# Fitting a Minibinder to a Dabb Family Protein

A histidine offers a polar foothold beside a cluster of phenylalanines and valines on the target, a Dabb family protein from the Terrabacteria group.

Target sequence: MIRHCAFFRFQPDITEEQIDQLLGGFVALQDQIGGILDITVGRNVSPGGLGRGFDHGIVMDLVNAAAVEAYLEHPLHLAHAETVVSKLEGGLAGALVFDFERTQVDRHD

Starting 86-residue minibinder: GVKTIVIDLNDESEDNREAYAEGFNILLKVKQEYEKNGKAKLPEDIIFILKVNGEEVLVLKFEKGKVDLEKVLEMLQLLLKKVLRF

In silico complex, binder last:
Amino acid sequence: MIRHCAFFRFQPDITEEQIDQLLGGFVALQDQIGGILDITVGRNVSPGGLGRGFDHGIVMDLVNAAAVEAYLEHPLHLAHAETVVSKLEGGLAGALVFDFERTQVDRHD
Amino acid sequence: GVKTIVIDLNDESEDNREAYAEGFNILLKVKQEYEKNGKAKLPEDIIFILKVNGEEVLVLKFEKGKVDLEKVLEMLQLLLKKVLRF
């Protein structure tokens, strides 16, 4: 199980309403692309001031690495991602991606 | 002189990733300016060299303020899957 994290620095003239719509576009992909187990989007509310301008993001859980690859290459994702990158401060420089494998807690259920 | 950006689709090095990002951002900006204004202006002459396994497969030159939009779009399409990974 892979947790895919992407955080964004949007251009200063992009409104919160526009950002909400762009983040909602990722949420909509869950119903259209197989292997997405969950997705959450939101605003950076960390109090520590270490956001480095990355004020919004997505966190997505995918079943495995093959599902991550299928998601990233999916035409619907690529179309949405092109729209998103056109609104980022500095293009691709406004995207920070961090993927990690989730370790399941060993349980005797 | 002339700035050269070399992108090898099969090179996973950090230097090659920086070339992807820089090259993609320039090409995207050119596309956006053409869509908005019907023309684009580059601050300097730039050569893009796209490689596959060390072999040159596409060369795009921005010289004397000339921009070949069809080649810009072609290069962007080849880079999309490699760079839009969020």
């Amino acid at each position: 199980m892979i947790r895919h994290c992407a955080f964004f620095r949007f251009q200063p003239d992009i409104t919160e309403e526009q950002i909400d719509q762009l983040l909602g576009g990722f949420v909509a992909l869950q119903d259209q692309i197989g292997g997405i187990l969950d997705i959450t989007v939101g605003r950076n509310v960390s109090p520590g001031g270490l956001g480095r301008g990355f004020d919004h993001g997505i966190v997505m859980d995918l079943v495995n690495a093959a599902a991550v690859e299928a998601y990233l290459e999916h035409p619907l994702h690529l179309a949405h991602a092109e729209t998103v990158v056109s609104k980022l401060e500095g293009g691709l420089a406004g995207a920070l991606v961090f993927d990690f494998e989730r370790t399941q807690v060993d349980r005797h259920d | 002189g002339v700035k050269t950006i070399v992108i090898d689709l099969n090179d996973e090095s950090e230097d090659n990733r920086e070339a992807y990002a820089e090259g993609f951002n320039i090409l995207l900006k050119v596309k956006q300016e053409y869509e908005k204004n019907g023309k684009a202006k580059l601050p300097e002459d730039i050569i893009f060299i796209l490689k596959v396994n060390g072999e040159e497969v596409l060369v795009l030159k921005f010289e004397k303020g000339k921009v070949d939009l069809e080649k810009v779009l072609e290069m962007l399409q080849l880079l999309l899957k490699k760079v839009l990974r969020f």

All structures and binding outcomes here are computer predictions, not measurements. Each candidate mutates the incumbent, the best design so far. Mutated residues are the binder's, and the partners they touch are the target's.

## Candidate 1

Problem: Leucine 84 touches Ala81, Glu82 and Val85. Phenylalanine 86 nestles among Phe8, Phe26, Ala81, Val84, Val85 and Ala95, its backbone hydrogen-bonding to His4 and Tyr71. What follows from changing leucine 84 to phenylalanine and phenylalanine 86 to tyrosine?

Solution: Predicted affinity falls sharply, and no reliable pose emerges. Extra bulk, or a hydroxyl in a nonpolar pocket, may be responsible.

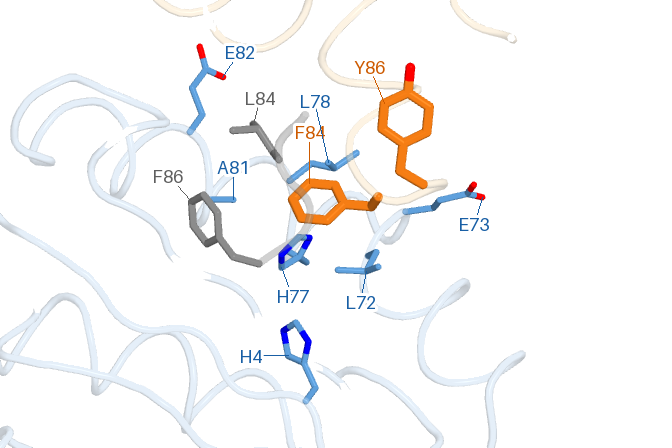
Phe84 and Tyr86 are overlaid on the earlier pose near target His4 and Ala81 (old side chains gray, new orange, target blue). Throughout, dashed lines are the polar contacts of just the one model drawn; the text goes by what most predictions agree on, which may be fewer bonds.

## Candidate 2

Problem: Leucine 28 rests on Val85, and valine 83 on Leu92. What if leucine 28 goes to asparagine and valine 83 to alanine?

Solution: The candidate is predicted to bind more weakly. Its placement is uncertain, but both mutations plausibly remove useful hydrophobic surface.

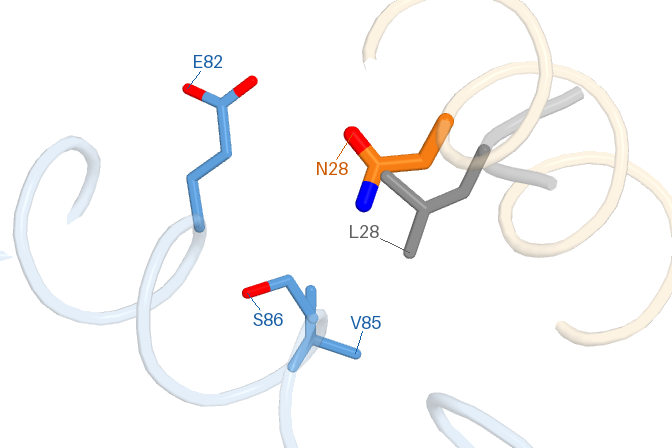
Leucine 28 to asparagine appears near target Glu82, Val85 and Ser86.

## Candidate 3

Problem: Phenylalanine 24 touches Val85 and Leu92; asparagine 25 hydrogen-bonds to the Gly90 and Leu92 backbones. How do phenylalanine 24 to tyrosine and asparagine 25 to aspartate fare?

Solution: Predicted affinity rises greatly, making this the incumbent. Binder Tyr24 keeps the ring's contacts, while Asp25 bonds to the Leu92 and Ala93 backbones. Binder Leu80 gains Glu82 as Lys31 loses its salt bridge there. A carboxylate may suit the loop's backbone amides, though neither mutation is tested alone.

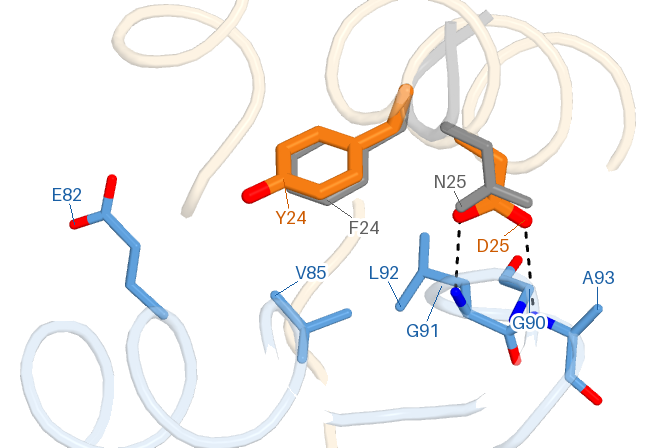
Binder Tyr24 and Asp25 replace phenylalanine and asparagine near target Val85, Leu92 and Ala93.

## Candidate 4

Problem: Tyrosine 24 and leucine 28 touch Val85, and aspartate 25 holds the Leu92 loop. What about tyrosine 24 to lysine, aspartate 25 to serine and leucine 28 to tyrosine?

Solution: Much weaker binding is predicted. Binder Lys24 forms a salt bridge with Glu82 and Tyr28 hydrogen-bonds to it, but Ser25 releases the loop. The new polar contacts apparently cannot replace the lost packing and backbone bonds.

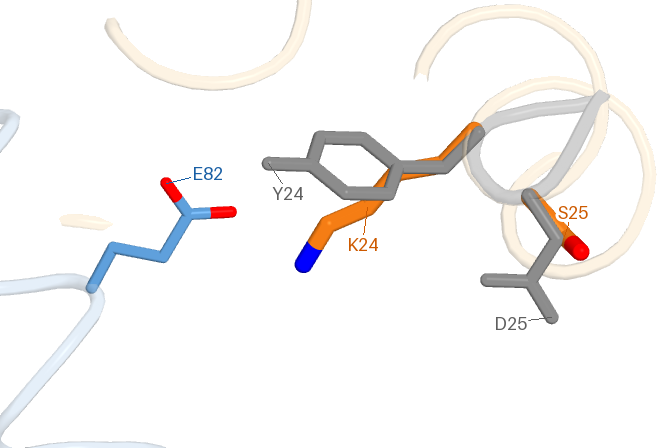
Mutations to Lys24 and Ser25 appear with target Glu82, the old binder overlaid on the new pose.

## Candidate 5

Problem: Glutamine 32 hydrogen-bonds to the Ser86 backbone; phenylalanine 48, on a strand, has no steady partner. What do glutamine 32 to leucine and phenylalanine 48 to isoleucine do?

Solution: Predicted affinity falls steeply, without a dependable pose. Either the lost bond or a disturbed binder fold could contribute.

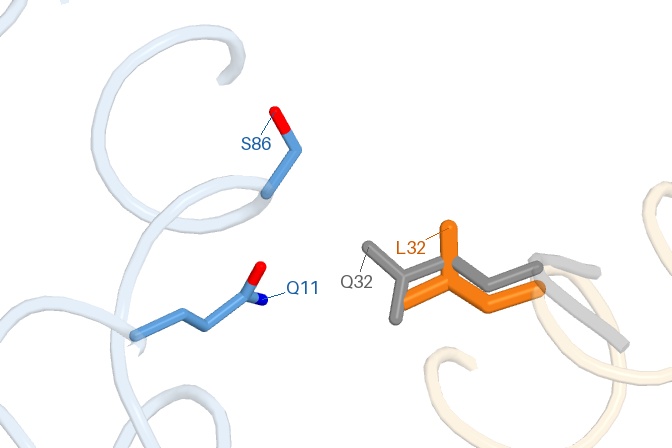
Glutamine 32 to leucine appears beside target Gln11 and Ser86.

## Candidate 6

Problem: Lysine 39, in a loop, lacks steady target contact; phenylalanine 86 fills the pocket. What if lysine 39 goes to glutamate and phenylalanine 86 to leucine?

Solution: This candidate is predicted to bind far more weakly and cannot be placed confidently. Leucine is hydrophobic but may underfill the pocket.

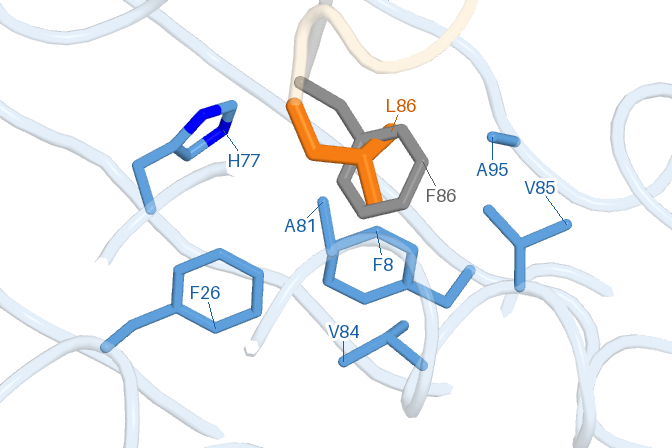
Phenylalanine 86 to leucine appears among target Phe8, Phe26 and Val84.

## Candidate 7

Problem: Alanine 21, on the first helix, and phenylalanine 86 both touch Leu92. How do alanine 21 to tryptophan and phenylalanine 86 to glutamate fare?

Solution: Predicted affinity falls heavily, leaving the pose unresolved. Burying a charge is probably costly, and tryptophan may crowd target Leu92.

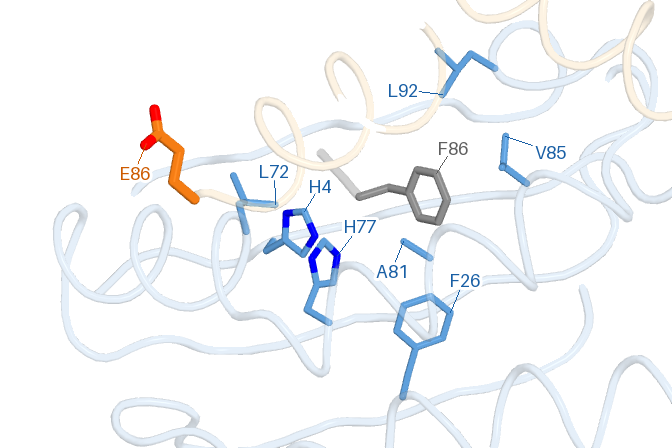
Phenylalanine 86 to glutamate is overlaid on the earlier pose near target His4 and Phe26.

## Candidate 8

Problem: Tyrosine 24 and phenylalanine 86 both contact Val85 and Leu92. What comes of tyrosine 24 to valine and phenylalanine 86 to leucine?

Solution: Binding is predicted to be much weaker, with no trustworthy pose. Smaller side chains probably cover less of the nonpolar surface.

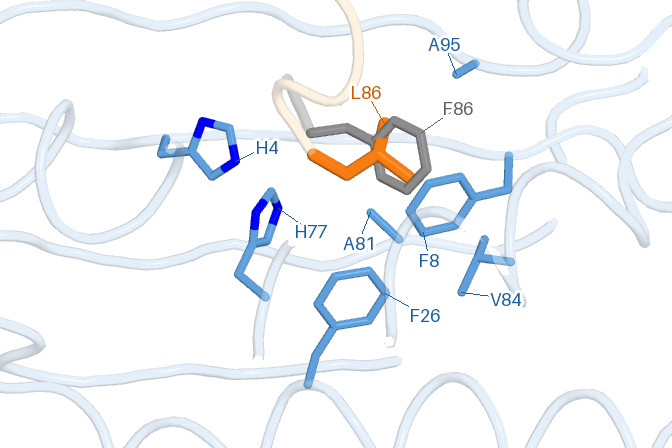
Phenylalanine 86 to leucine appears with target His4, Phe8 and Ala95.

## Candidate 9

Problem: Arginine 85, beside the pocket-filling phenylalanine, forms a salt bridge with Glu69 and touches Leu72. What about arginine 85 to tyrosine and phenylalanine 86 to tyrosine?

Solution: A large fall in predicted affinity follows. Placement is uncertain; the lost charge pair and a buried hydroxyl are both plausible causes.

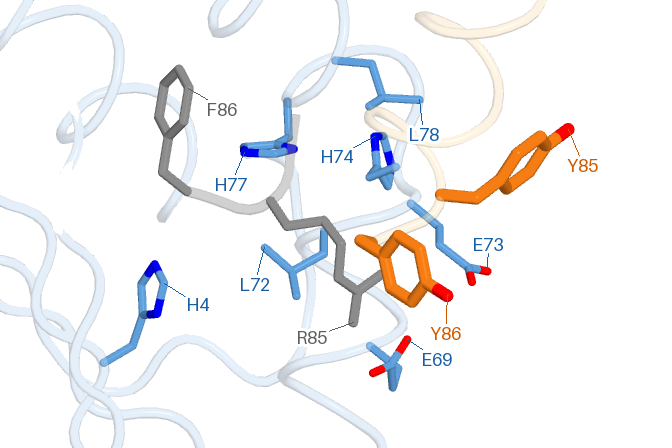
Mutations to Tyr85 and Tyr86 are overlaid on the earlier pose near target His4 and Glu69.

## Candidate 10

Problem: Alanine 21 touches Leu92, glutamine 32 bonds to Ser86, and leucine 76, on the second helix, lacks a steady partner. What follows from alanine 21 to methionine, glutamine 32 to leucine and leucine 76 to methionine?

Solution: The candidate is predicted to bind more tightly and becomes the incumbent. Binder Met21 lies against Leu92 and Leu32 against Ser86, while Met76 finds no steady partner. Added nonpolar packing may help. Leu32 also appears in candidate 5, which suggests the mutation at 48 is the problem there.

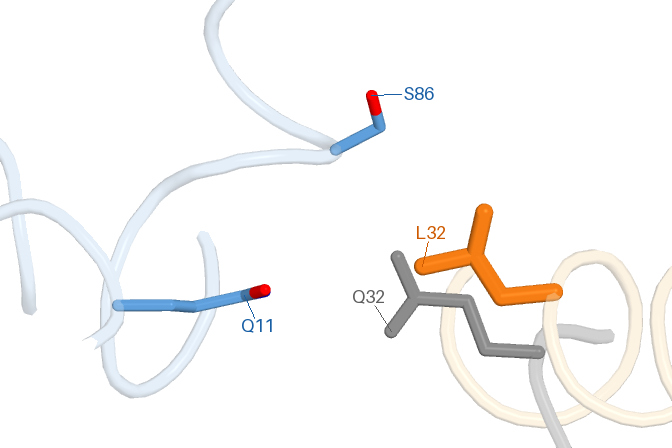
Glutamine 32 to leucine is drawn with target Gln11 and Ser86.

## Candidate 11

Problem: Methionine 21 rests on Leu92, and leucine 28 on Val85. What if methionine 21 goes to isoleucine and leucine 28 to phenylalanine?

Solution: Predicted affinity falls sharply. Binder Phe28 reaches Val85, Ser86 and Gly91, but Ile21 only grazes Leu92 and Asp25 loses its backbone bond. The larger ring may displace the helix.

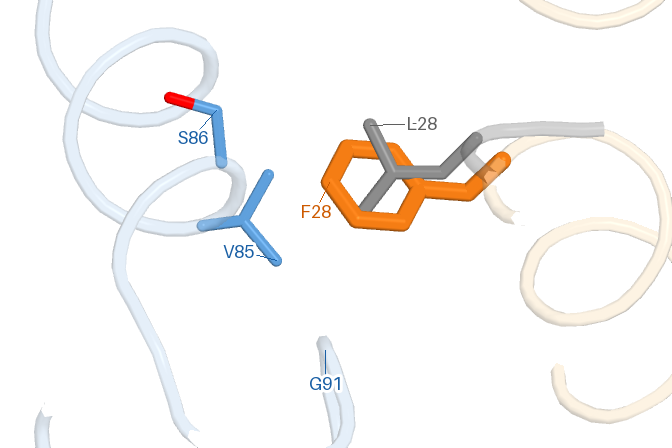
Leucine 28 to phenylalanine appears against target Val85, Ser86 and Gly91.

## Candidate 12

Problem: Glutamate 55, on a strand, lacks steady target contact; leucine 80 touches Glu82. How do glutamate 55 to lysine and leucine 80 to alanine fare?

Solution: Predicted affinity rises, and both mutations join the incumbent. Binder Lys55 has no steady partner and Ala80 just brushes Leu78, but Lys31 regains its salt bridge with Glu82, and Leu28 gains Glu82 and Ser86. Trimming position 80 may free the target's glutamate, though the charge reversal could also help.

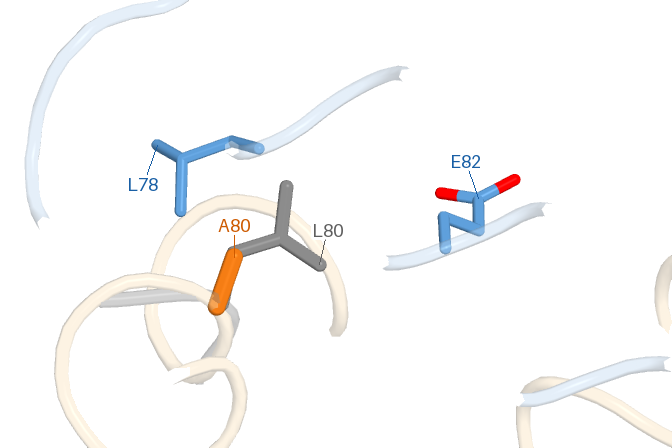
Leucine 80 to alanine appears near target Leu78 and Glu82.

## Candidate 13

Problem: Leucine 32 touches Ser86, arginine 85 pairs with Glu69, and phenylalanine 86 occupies the pocket. What about leucine 32 to lysine, arginine 85 to methionine and phenylalanine 86 to tyrosine?

Solution: Far weaker binding is predicted, without a settled pose. As in candidate 9, the missing charge and added hydroxyl are suspects.

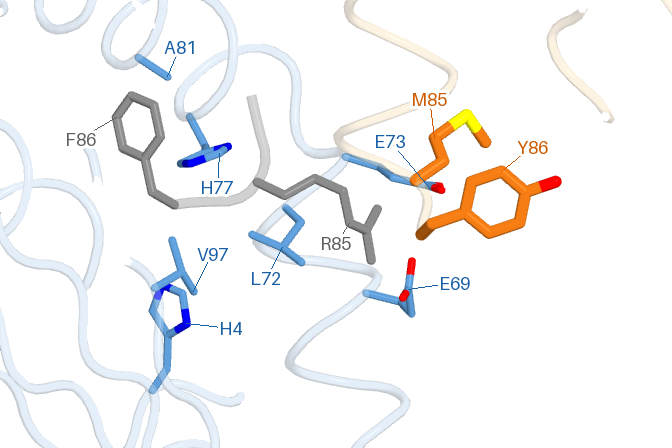
Mutations to Met85 and Tyr86 are overlaid on the earlier pose near target His4 and Glu69.

## Candidate 14

Problem: On the second helix, leucine 69 lacks a steady partner and alanine 80 skims Leu78. What do leucine 69 to methionine and alanine 80 to glutamine do?

Solution: Predicted affinity is essentially unchanged, so the incumbent stays. Binder Gln80 leans on Leu78 and Tyr24 hydrogen-bonds to Glu82, apparently for little net gain.

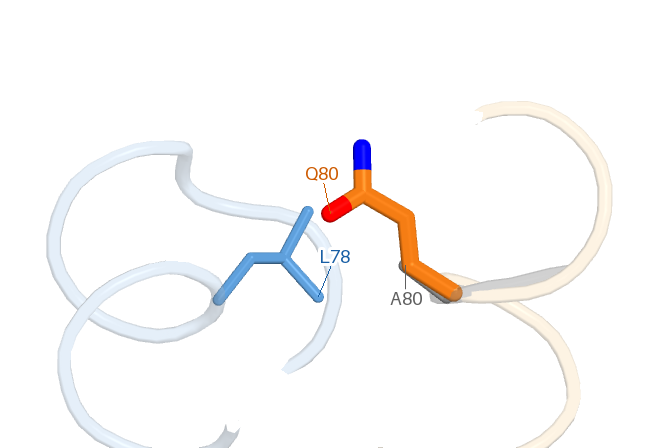
Alanine 80 to glutamine appears beside target Leu78.

## Candidate 15

Problem: Tyrosine 24 and aspartate 25 contact Leu92; lysine 81 touches Glu73 and Leu78. What comes of tyrosine 24 to glutamine, aspartate 25 to glutamine and lysine 81 to phenylalanine?

Solution: Predicted affinity falls greatly, and no arrangement is convincing. Losing both ring and carboxylate may loosen the hold on the target's loop.

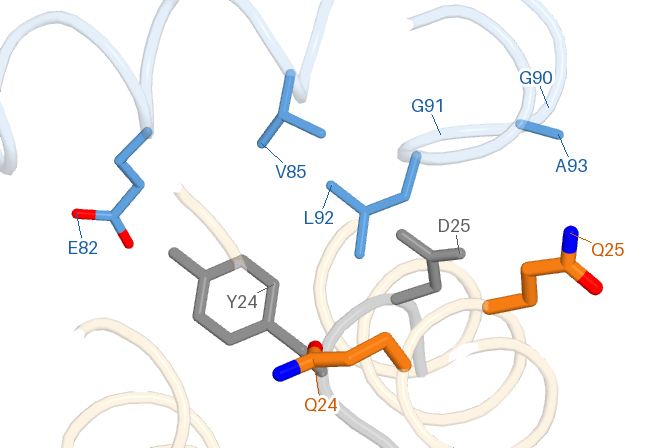
Mutations to Gln24 and Gln25 appear near target Val85, Gly91 and Leu92.

## Candidate 16

Problem: Tyrosine 24 touches Leu92, methionine 76 grazes Glu82, and arginine 85 pairs with Glu69. How do tyrosine 24 to asparagine, methionine 76 to arginine and arginine 85 to tyrosine fare?

Solution: The candidate is predicted to bind much more weakly, with no reliable placement. Binder Phe86 remains, so it apparently cannot hold the interface alone.

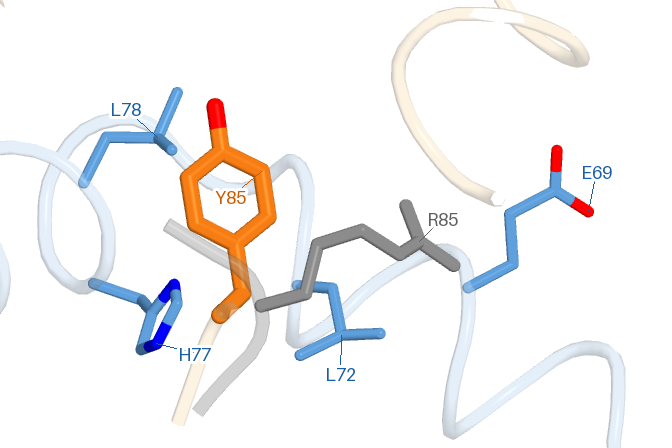
Arginine 85 to tyrosine appears near target Glu69 and Leu72.

## What the target wants

Candidate 12 is the overall best, predicted to bind far more tightly than the start, with a confidently modelled interface. It combines the mutations of candidates 3, 10 and 12.

Final sequence: GVKTIVIDLNDESEDNREAYMEGYDILLKVKLEYEKNGKAKLPEDIIFILKVNGKEVLVLKFEKGKVDLEKVLEMMQLLAKKVLRF

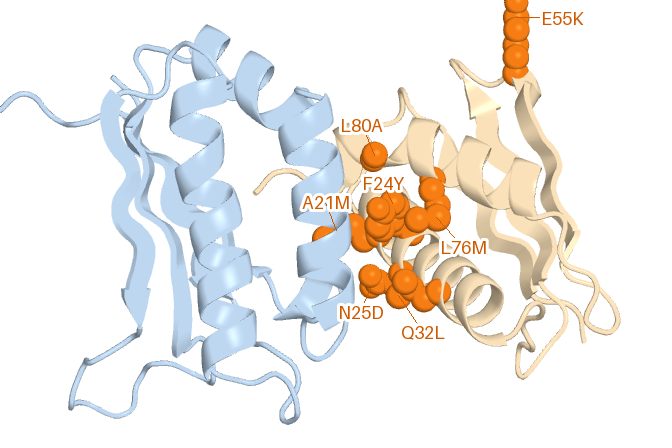
The final complex shows the target pale blue, the binder pale orange and the mutated side chains as orange spheres.

The predictions favor a binder tail with phenylalanine at 86 for the nonpolar pocket, its backbone bonded to target His4 and Tyr71. Beside it, arginine at 85 pairs with target Glu69, and leucine at 84 lies against the helix around target Ala81.

On the binder's first helix, they favor methionine at 21, an aromatic ring at 24 and aspartate at 25 around target Leu92. Leucines at 28 and 32 cover target Val85 and Ser86, and lysine at 31 pairs with target Glu82. On the second helix, position 80 accepts alanine or glutamine.

The predictions disfavor replacing binder Phe86 or Arg85, removing the ring at 24, and putting polar or aromatic residues at 28. Because every candidate combines mutations, each single-position preference remains an inference.